Mutating a helical minibinder against cystatin-B

This site on cystatin-B from Pseudocrenilabrinae, a cysteine protease inhibitor, posed a problem of mixed chemistry. Its strands and loops exposed aromatic and aliphatic side chains among amides, charges and backbone groups, so a binder had to cover greasy surface without stranding polar atoms away from water.

The target sequence was: MADVICGGWSETKTADEQIQKICDNVKNQVEKETHENYVEFHAVEYRSQVVAGANYLIKVHVGGTSYLHLMVWQRLPCDGGQDALTGVQQHHHKDDPLVPF

The starting minibinder, 94 residues long, was: SEERRIKRRLRRAARRIARALKKAFRGKSQEERGEIKMDVIAAAGLGEEALREKAEEYGVEISEDTIREVARLLKEHPEFFPFFQIAVKAEVAQ

This is the structural model for those sequences.
Amino acid sequence: MADVICGGWSETKTADEQIQKICDNVKNQVEKETHENYVEFHAVEYRSQVVAGANYLIKVHVGGTSYLHLMVWQRLPCDGGQDALTGVQQHHHKDDPLVPF
Amino acid sequence: SEERRIKRRLRRAARRIARALKKAFRGKSQEERGEIKMDVIAAAGLGEEALREKAEEYGVEISEDTIREVARLLKEHPEFFPFFQIAVKAEVAQ
């Protein structure tokens, strides 16, 4: 199982503590964009793509049957490292596939 | 400022790439369009050869001048990659 695929998107993987940290770093930006305040903000699954850094496409559970798909670019650590929210899709469901947007 | 000049060049390249993407989207599903768009954006961040190869793979007609300009700008200024990504997405959506 490849963790990073150059130029392509990985298969869907279970989120871990690293992915949850990425979500936490962009949570305020997500809330600004969706005009919501999320009590639950739990990363469930993700896919990754190698760029100058990495793109992450993340499924986030926000309570009940409601999920978000987030696109986040993570800068390389040697370049200062930062997470930038580059897209949000609301109103997804648990089994909706992670499709790049 | 230099930052403003770089962003202006990136937005211009994003418009040109978005125009080429829209032509290549003809007859494709929304899922295919998302994958093509993000693969081309990612390739621009990896370099001109990666961008040229991915554009050819999907039939996305991007001028050689645009390929070289965007790849150089993103290599020299990788911190602007999210700006470029957002710009392409916005132009495709118009």

All structures, and every gain, loss or retention of binding, were computed rather than measured. Each variant was made from the best design so far, called the parent sequence, and all mutations were in the binder.

The binder with Asp39Leu was predicted to underperform the parent sequence by a wide margin. Asp39, in binder helix 2, had formed a hydrogen bond with target Gln49, and with leucine there the complex could not be modelled reliably. Leucine cannot hydrogen bond through its side chain, so it may have left the target amide covered but unpaired.

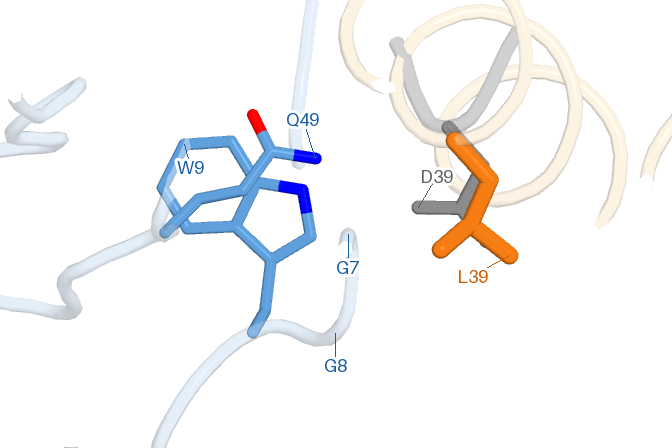
Asp39Leu is shown near target Gly7, Trp9 and Gln49, with the old side chain gray, the new one orange and target residues blue. Each close-up shows one of several predicted models, with close polar atoms joined by dashes; the text counts only contacts that most of the models share.

The Lys37His/Asp39Leu variant's predicted grip on the target was far looser than before. Binder Lys37, also in helix 2, had rested against target Phe101. No dependable binding geometry emerged. Since Asp39Leu had done similar damage alone, the result showed only that histidine did not rescue it.

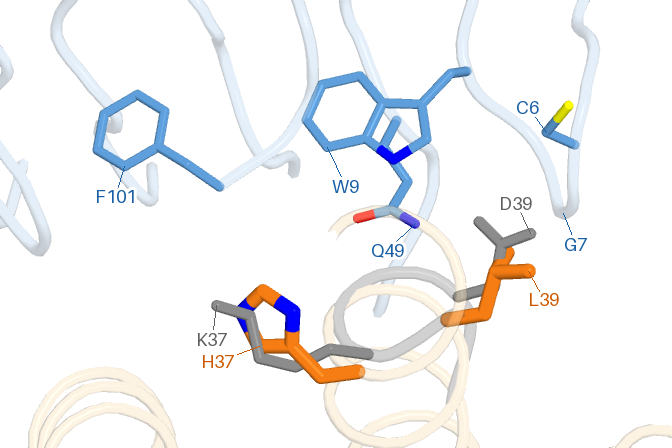
Lys37His and Asp39Leu are shown with target Trp9, Gln49 and Phe101.

Gly45Leu/Phe81Leu rendered the binder much less potent at binding the target in the calculation. Gly45 in binder helix 2 had only grazed target Ala52, while Phe81 in binder helix 5 had lain against target Val51 and Trp73. The variant could not be placed with confidence, and this pair alone could not separate the cost of added bulk from that of a lost ring.

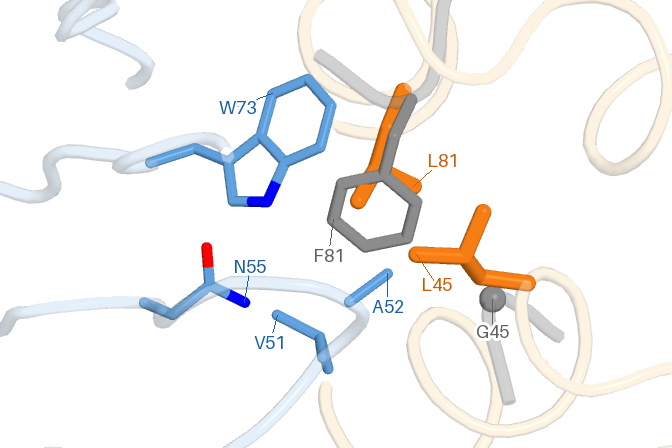
Gly45Leu and Phe81Leu are shown with target Val51, Ala52 and Trp73.

Against the parent sequence, Asp39Ser/Phe81Gly was predicted to leave a poorer binder. The serine hydrogen bonded to the backbone of target Gly7 in place of Gln49, and the glycine lost target Val51 and scarcely reached Trp73. Binder Pro78 and Gln85 picked up target Asp79 and Trp73, respectively, but the salt bridge from binder Glu79 to target Arg75 disappeared. Glycine removes nonpolar surface and tends to destabilize helices, which may have contributed alongside the redirected hydrogen bond.

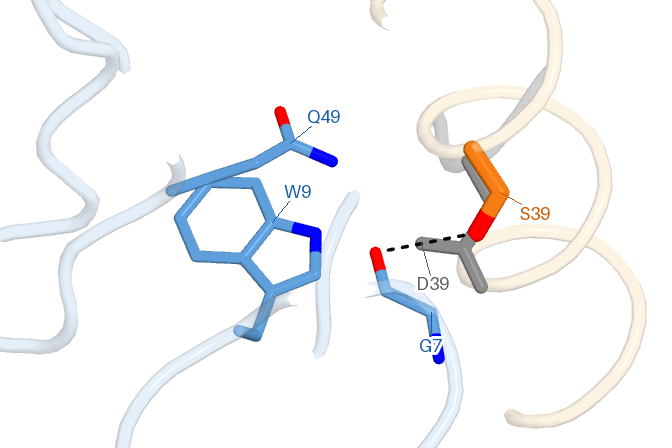
Asp39Ser is shown with target Gly7, Trp9 and Gln49.

Modelled engagement of the target by the Leu46Trp/Lys89Met variant waned sharply. Leu46 in binder helix 2 had contacted target Val51. Lys89 in binder helix 5 had hydrogen bonded to the backbone of target Thr86 and Phe101 while lying against the latter. No trustworthy complex was obtained. Methionine lacks the ammonium group for those bonds, and tryptophan may have been too large, so either could have been responsible.

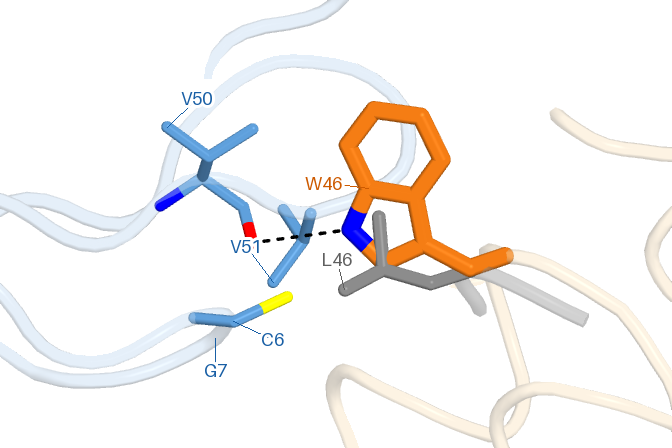
Leu46Trp is shown with target Cys6, Gly7, Val50 and Val51.

The Glu79Arg variant was expected to show binding about on par with the parent sequence. Reversing this charge in binder helix 5 replaced the salt bridge to target Arg75 with a glancing contact. The bridge was probably worth little, as is common when water can solvate both charges.

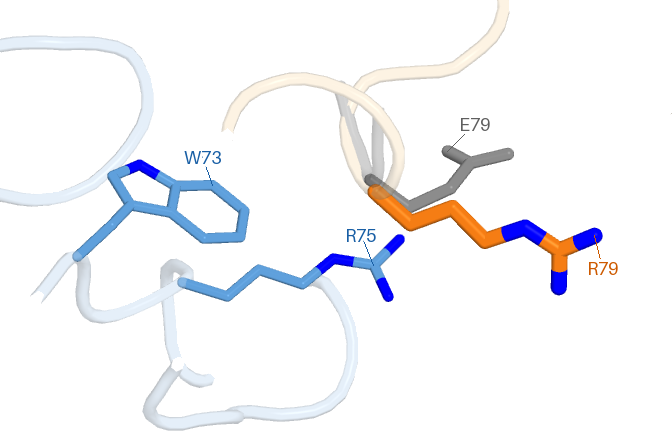
Glu79Arg is shown with target Trp73 and Arg75.

The binder with Gly34Asn fell far short of the parent sequence in predicted binding. Gly34 in binder helix 2 had just brushed target Pro100, and the asparagine variant had no well-defined placement. So faint a contact did not explain the loss, although the absence of a side chain may have been what let the helix approach the target's C-terminal tail.

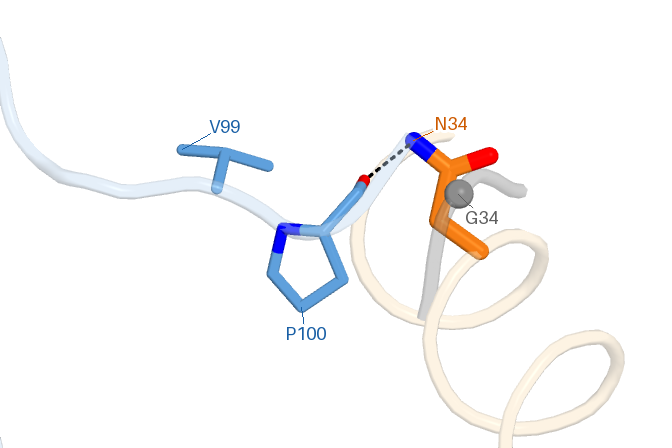
Gly34Asn is shown with target Val99 and Pro100.

The Glu31Trp/Pro82Trp variant's computed hold on the target was much looser than before. In binder helix 2, Trp31 kept the contact with target Val99 and added Pro97, and binder Glu35 gained a salt bridge to target Arg47. In binder helix 5, however, Pro82 had fitted against target Trp73 and Ala84, whereas its replacement reached only Trp73. Binder Gln85 lost its hydrogen bond and packing with target Thr86, and binder Glu79 lost its salt bridge. The indole at position 82 may have pushed helix 5 off the sheet, though neither mutation was tested alone.

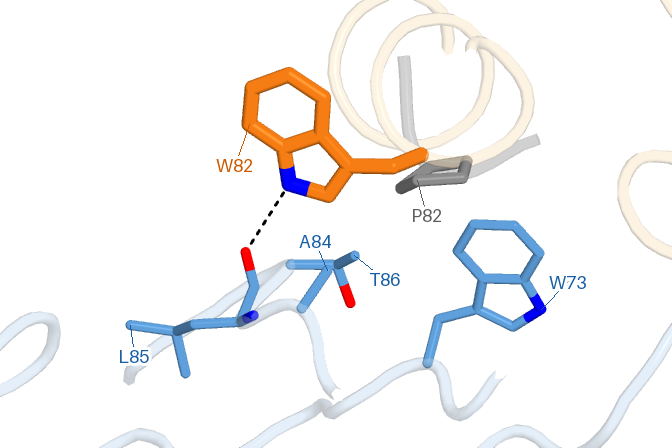
Pro82Trp is shown with target Trp73, Ala84 and Thr86.

Met38Phe/Ile62Val was predicted to render the binder far less potent at binding the target. Met38 in binder helix 2 had nestled among target Trp9, Met71, Pro100 and Phe101, while Ile62 sat in a binder loop without lasting target contact. The variant gave no convincing bound arrangement. A rigid ring plausibly fitted this pocket less well than flexible methionine, but an effect of the loop mutation could not be excluded.

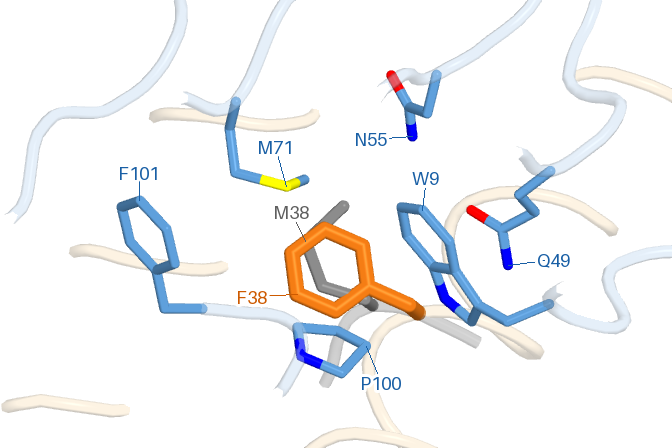
Met38Phe is shown with target Trp9, Met71, Pro100 and Phe101.

Relative to the parent sequence, Ala42Tyr was predicted to make a much poorer binder. The methyl group of Ala42, in binder helix 2, had sat against target Gln49. With tyrosine the binding geometry became uncertain, suggesting that the helix ran too close to the target here to admit a large ring.

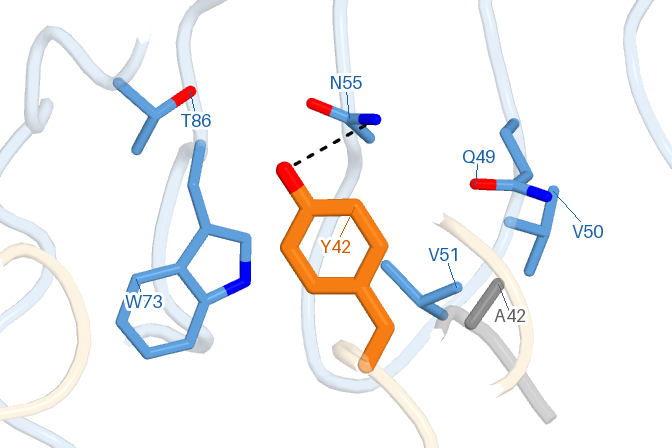
Ala42Tyr is shown with target Gln49, Val51, Asn55 and Trp73.

Computed engagement of the target by the Glu35Val/Phe81Leu variant persisted essentially unchanged. Valine in binder helix 2 touched target Pro100 as glutamate had. The leucine kept target Trp73 but gave up Val51, and binder Glu79 again lost its salt bridge. Position 81 therefore seemed not to require a ring, which cast suspicion on Gly45Leu, or its combination with Phe81Leu, in the earlier pair. The starting design remained the parent sequence.

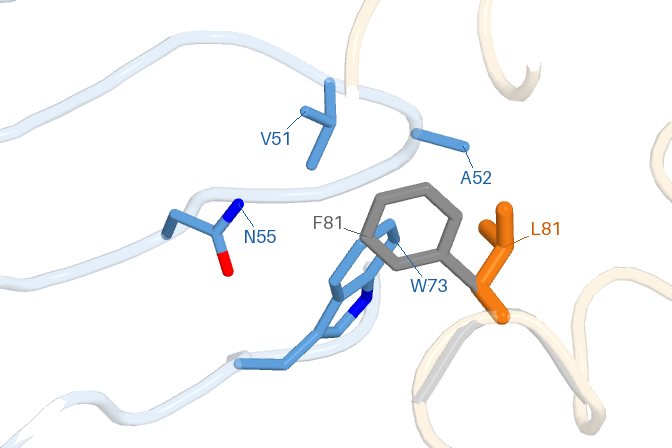
Phe81Leu is shown with target Val51, Ala52 and Trp73.

The Met38Gln variant was expected to show weaker binding than the parent sequence. Glutamine still reached target Trp9, Met71 and Pro100 but lost Phe101, and binder Gln85 lost its hydrogen bond to target Thr86. Glutamine resembles methionine in length and flexibility, so the likely penalty was burying a polar amide among nonpolar neighbours.

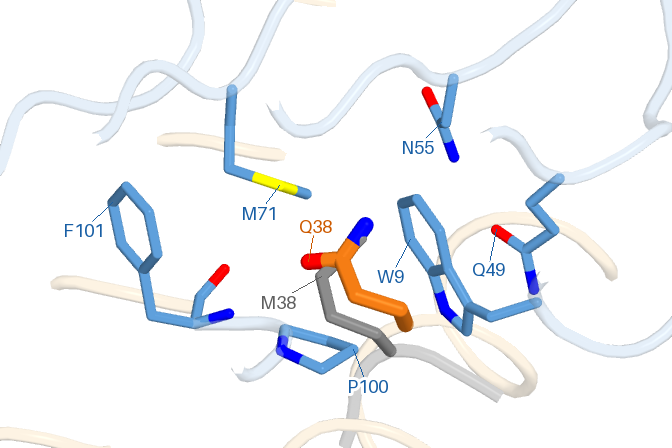
Met38Gln is shown with target Trp9, Met71, Pro100 and Phe101.

The binder with Pro78Val was predicted to outbind the parent sequence. Pro78 in binder helix 5 had hardly reached target Trp73, whereas valine settled against it. The added nonpolar contact apparently outweighed the loss of binder Glu79's salt bridge and of binder Gln85's hydrogen bond to target Thr86, although freeing the backbone from proline may also have helped. This variant became the parent sequence.

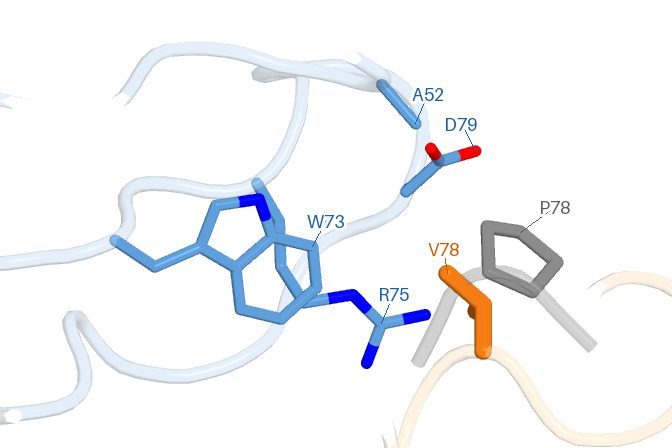
Pro78Val is shown with target Ala52, Trp73, Arg75 and Asp79.

The Glu35Phe/Ile86Arg variant's modelled grip on the target was far tighter than that of the new parent sequence. Where binder Glu35 had met only target Pro100, phenylalanine also contacted target Ile5, Cys6, Trp9 and Arg47, and binder Glu32 and Ile36 closed onto target Ile5. In binder helix 5, Arg86 preserved isoleucine's contact with target Thr86 while adding a salt bridge to target Glu33 and a hydrogen bond to the backbone of target Leu85. The ring seemed to span a gap between the target's terminal segments that valine had been too short to fill, and arginine offered both a nonpolar stem and a charged tip. Their shares of the gain could not be separated, and both were carried forward.

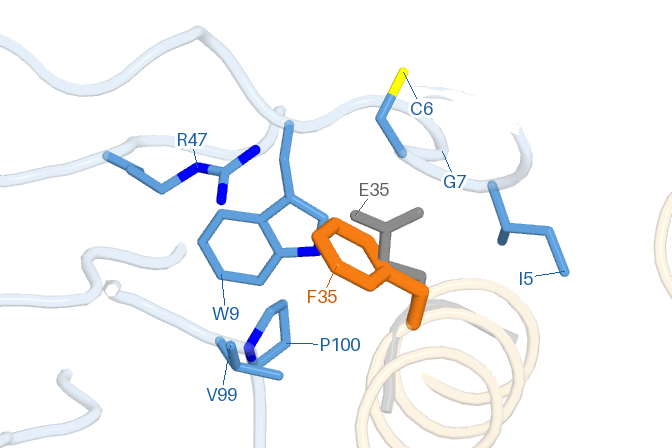
Glu35Phe is shown with target Ile5, Cys6, Trp9, Arg47 and Pro100.

Val78Ala/Pro82Met left the binder much less potent in predicted binding. Alanine lost the contact that valine had made with target Trp73. Methionine retained target Trp73 and Ala84 and added Thr86, and binder Phe81 gained target Ala52. However, binder Gln85 no longer lay against target Thr86, and binder Glu32 and Ile36 released target Ile5. Those distant losses suggested that the whole binder had shifted, through the shortened side chain, the lengthened one or both.

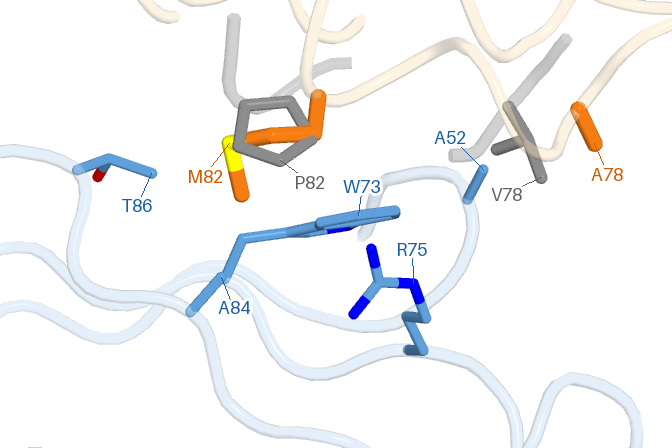
Val78Ala and Pro82Met are shown with target Trp73, Ala84 and Thr86.

Against the parent sequence, Gly45Leu was predicted to give a poorer binder. Where glycine had skimmed target Ala52, leucine pressed against target Val51, Ala52 and Trp73. In exchange, target Gln49 lost its hydrogen bond with the backbone of binder Met38 and its contact with binder Ala42, and binder Phe81 lost target Val51. Binder Gln85 regained its hydrogen bond to target Thux86, but the added bulk appeared to displace more useful interactions than it created.

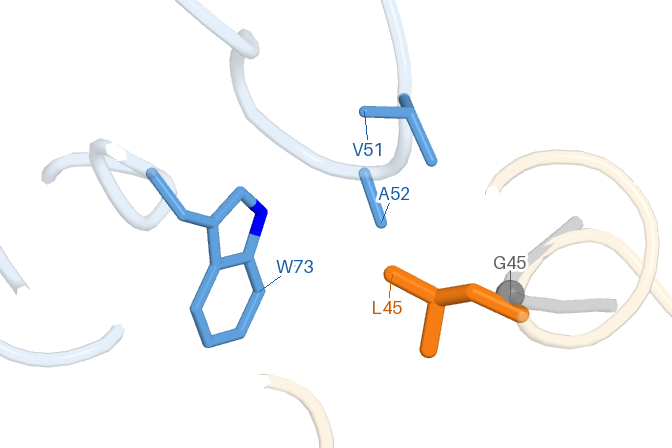
Gly45Leu is shown with target Val51, Ala52 and Trp73.

The best design overall was Glu35Phe/Pro78Val/Ile86Arg, which had a confidently modelled interface and was predicted to bind far better than the starting design.

Its sequence was: SEERRIKRRLRRAARRIARALKKAFRGKSQEERGFIKMDVIAAAGLGEEALREKAEEYGVEISEDTIREVARLLKEHVEFFPFFQRAVKAEVAQ

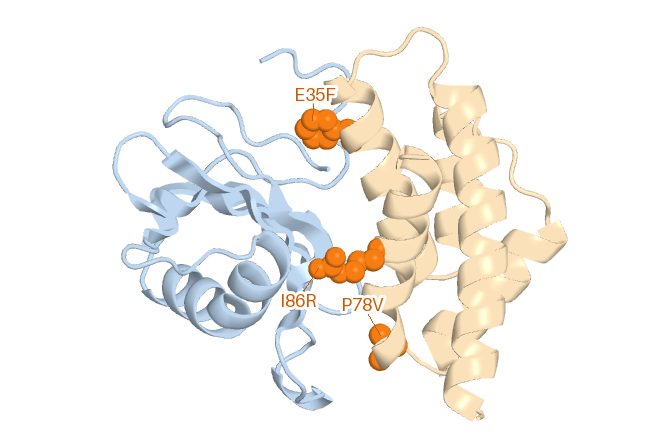
The final complex is shown with the target pale blue, the binder pale orange and the side chains of Glu35Phe, Pro78Val and Ile86Arg as orange spheres.

Taken together, the predictions favored an interface carried by binder helices 2 and 5. On helix 2 they favored a flexible, nonpolar methionine at position 38, against target Trp9, Met71 and Pro100, and an aspartate at 39 to hydrogen bond with target Gln49. On helix 5 they favored valine at 78 and a hydrophobic side chain at 81 to cover target Trp73. The largest gain paired an aromatic ring at binder position 35, between the target's terminal segments, with an arginine at 86 that reached target Glu33. The best design also kept binder Gln85 bonded to target Asn55 and binder Lys89 bonded to the target backbone, though neither was tested in isolation.

The predictions disfavored bulk at the small binder positions 34, 42 and 45, a polar amide at 38 and leucine at 39. Paired mutations that enlarged binder Pro82 or put a ring at 38 also fared poorly, whereas the salt bridge to target Arg75 appeared dispensable. New contacts were favored where they seemed to fill open space while leaving both helices seated against the target.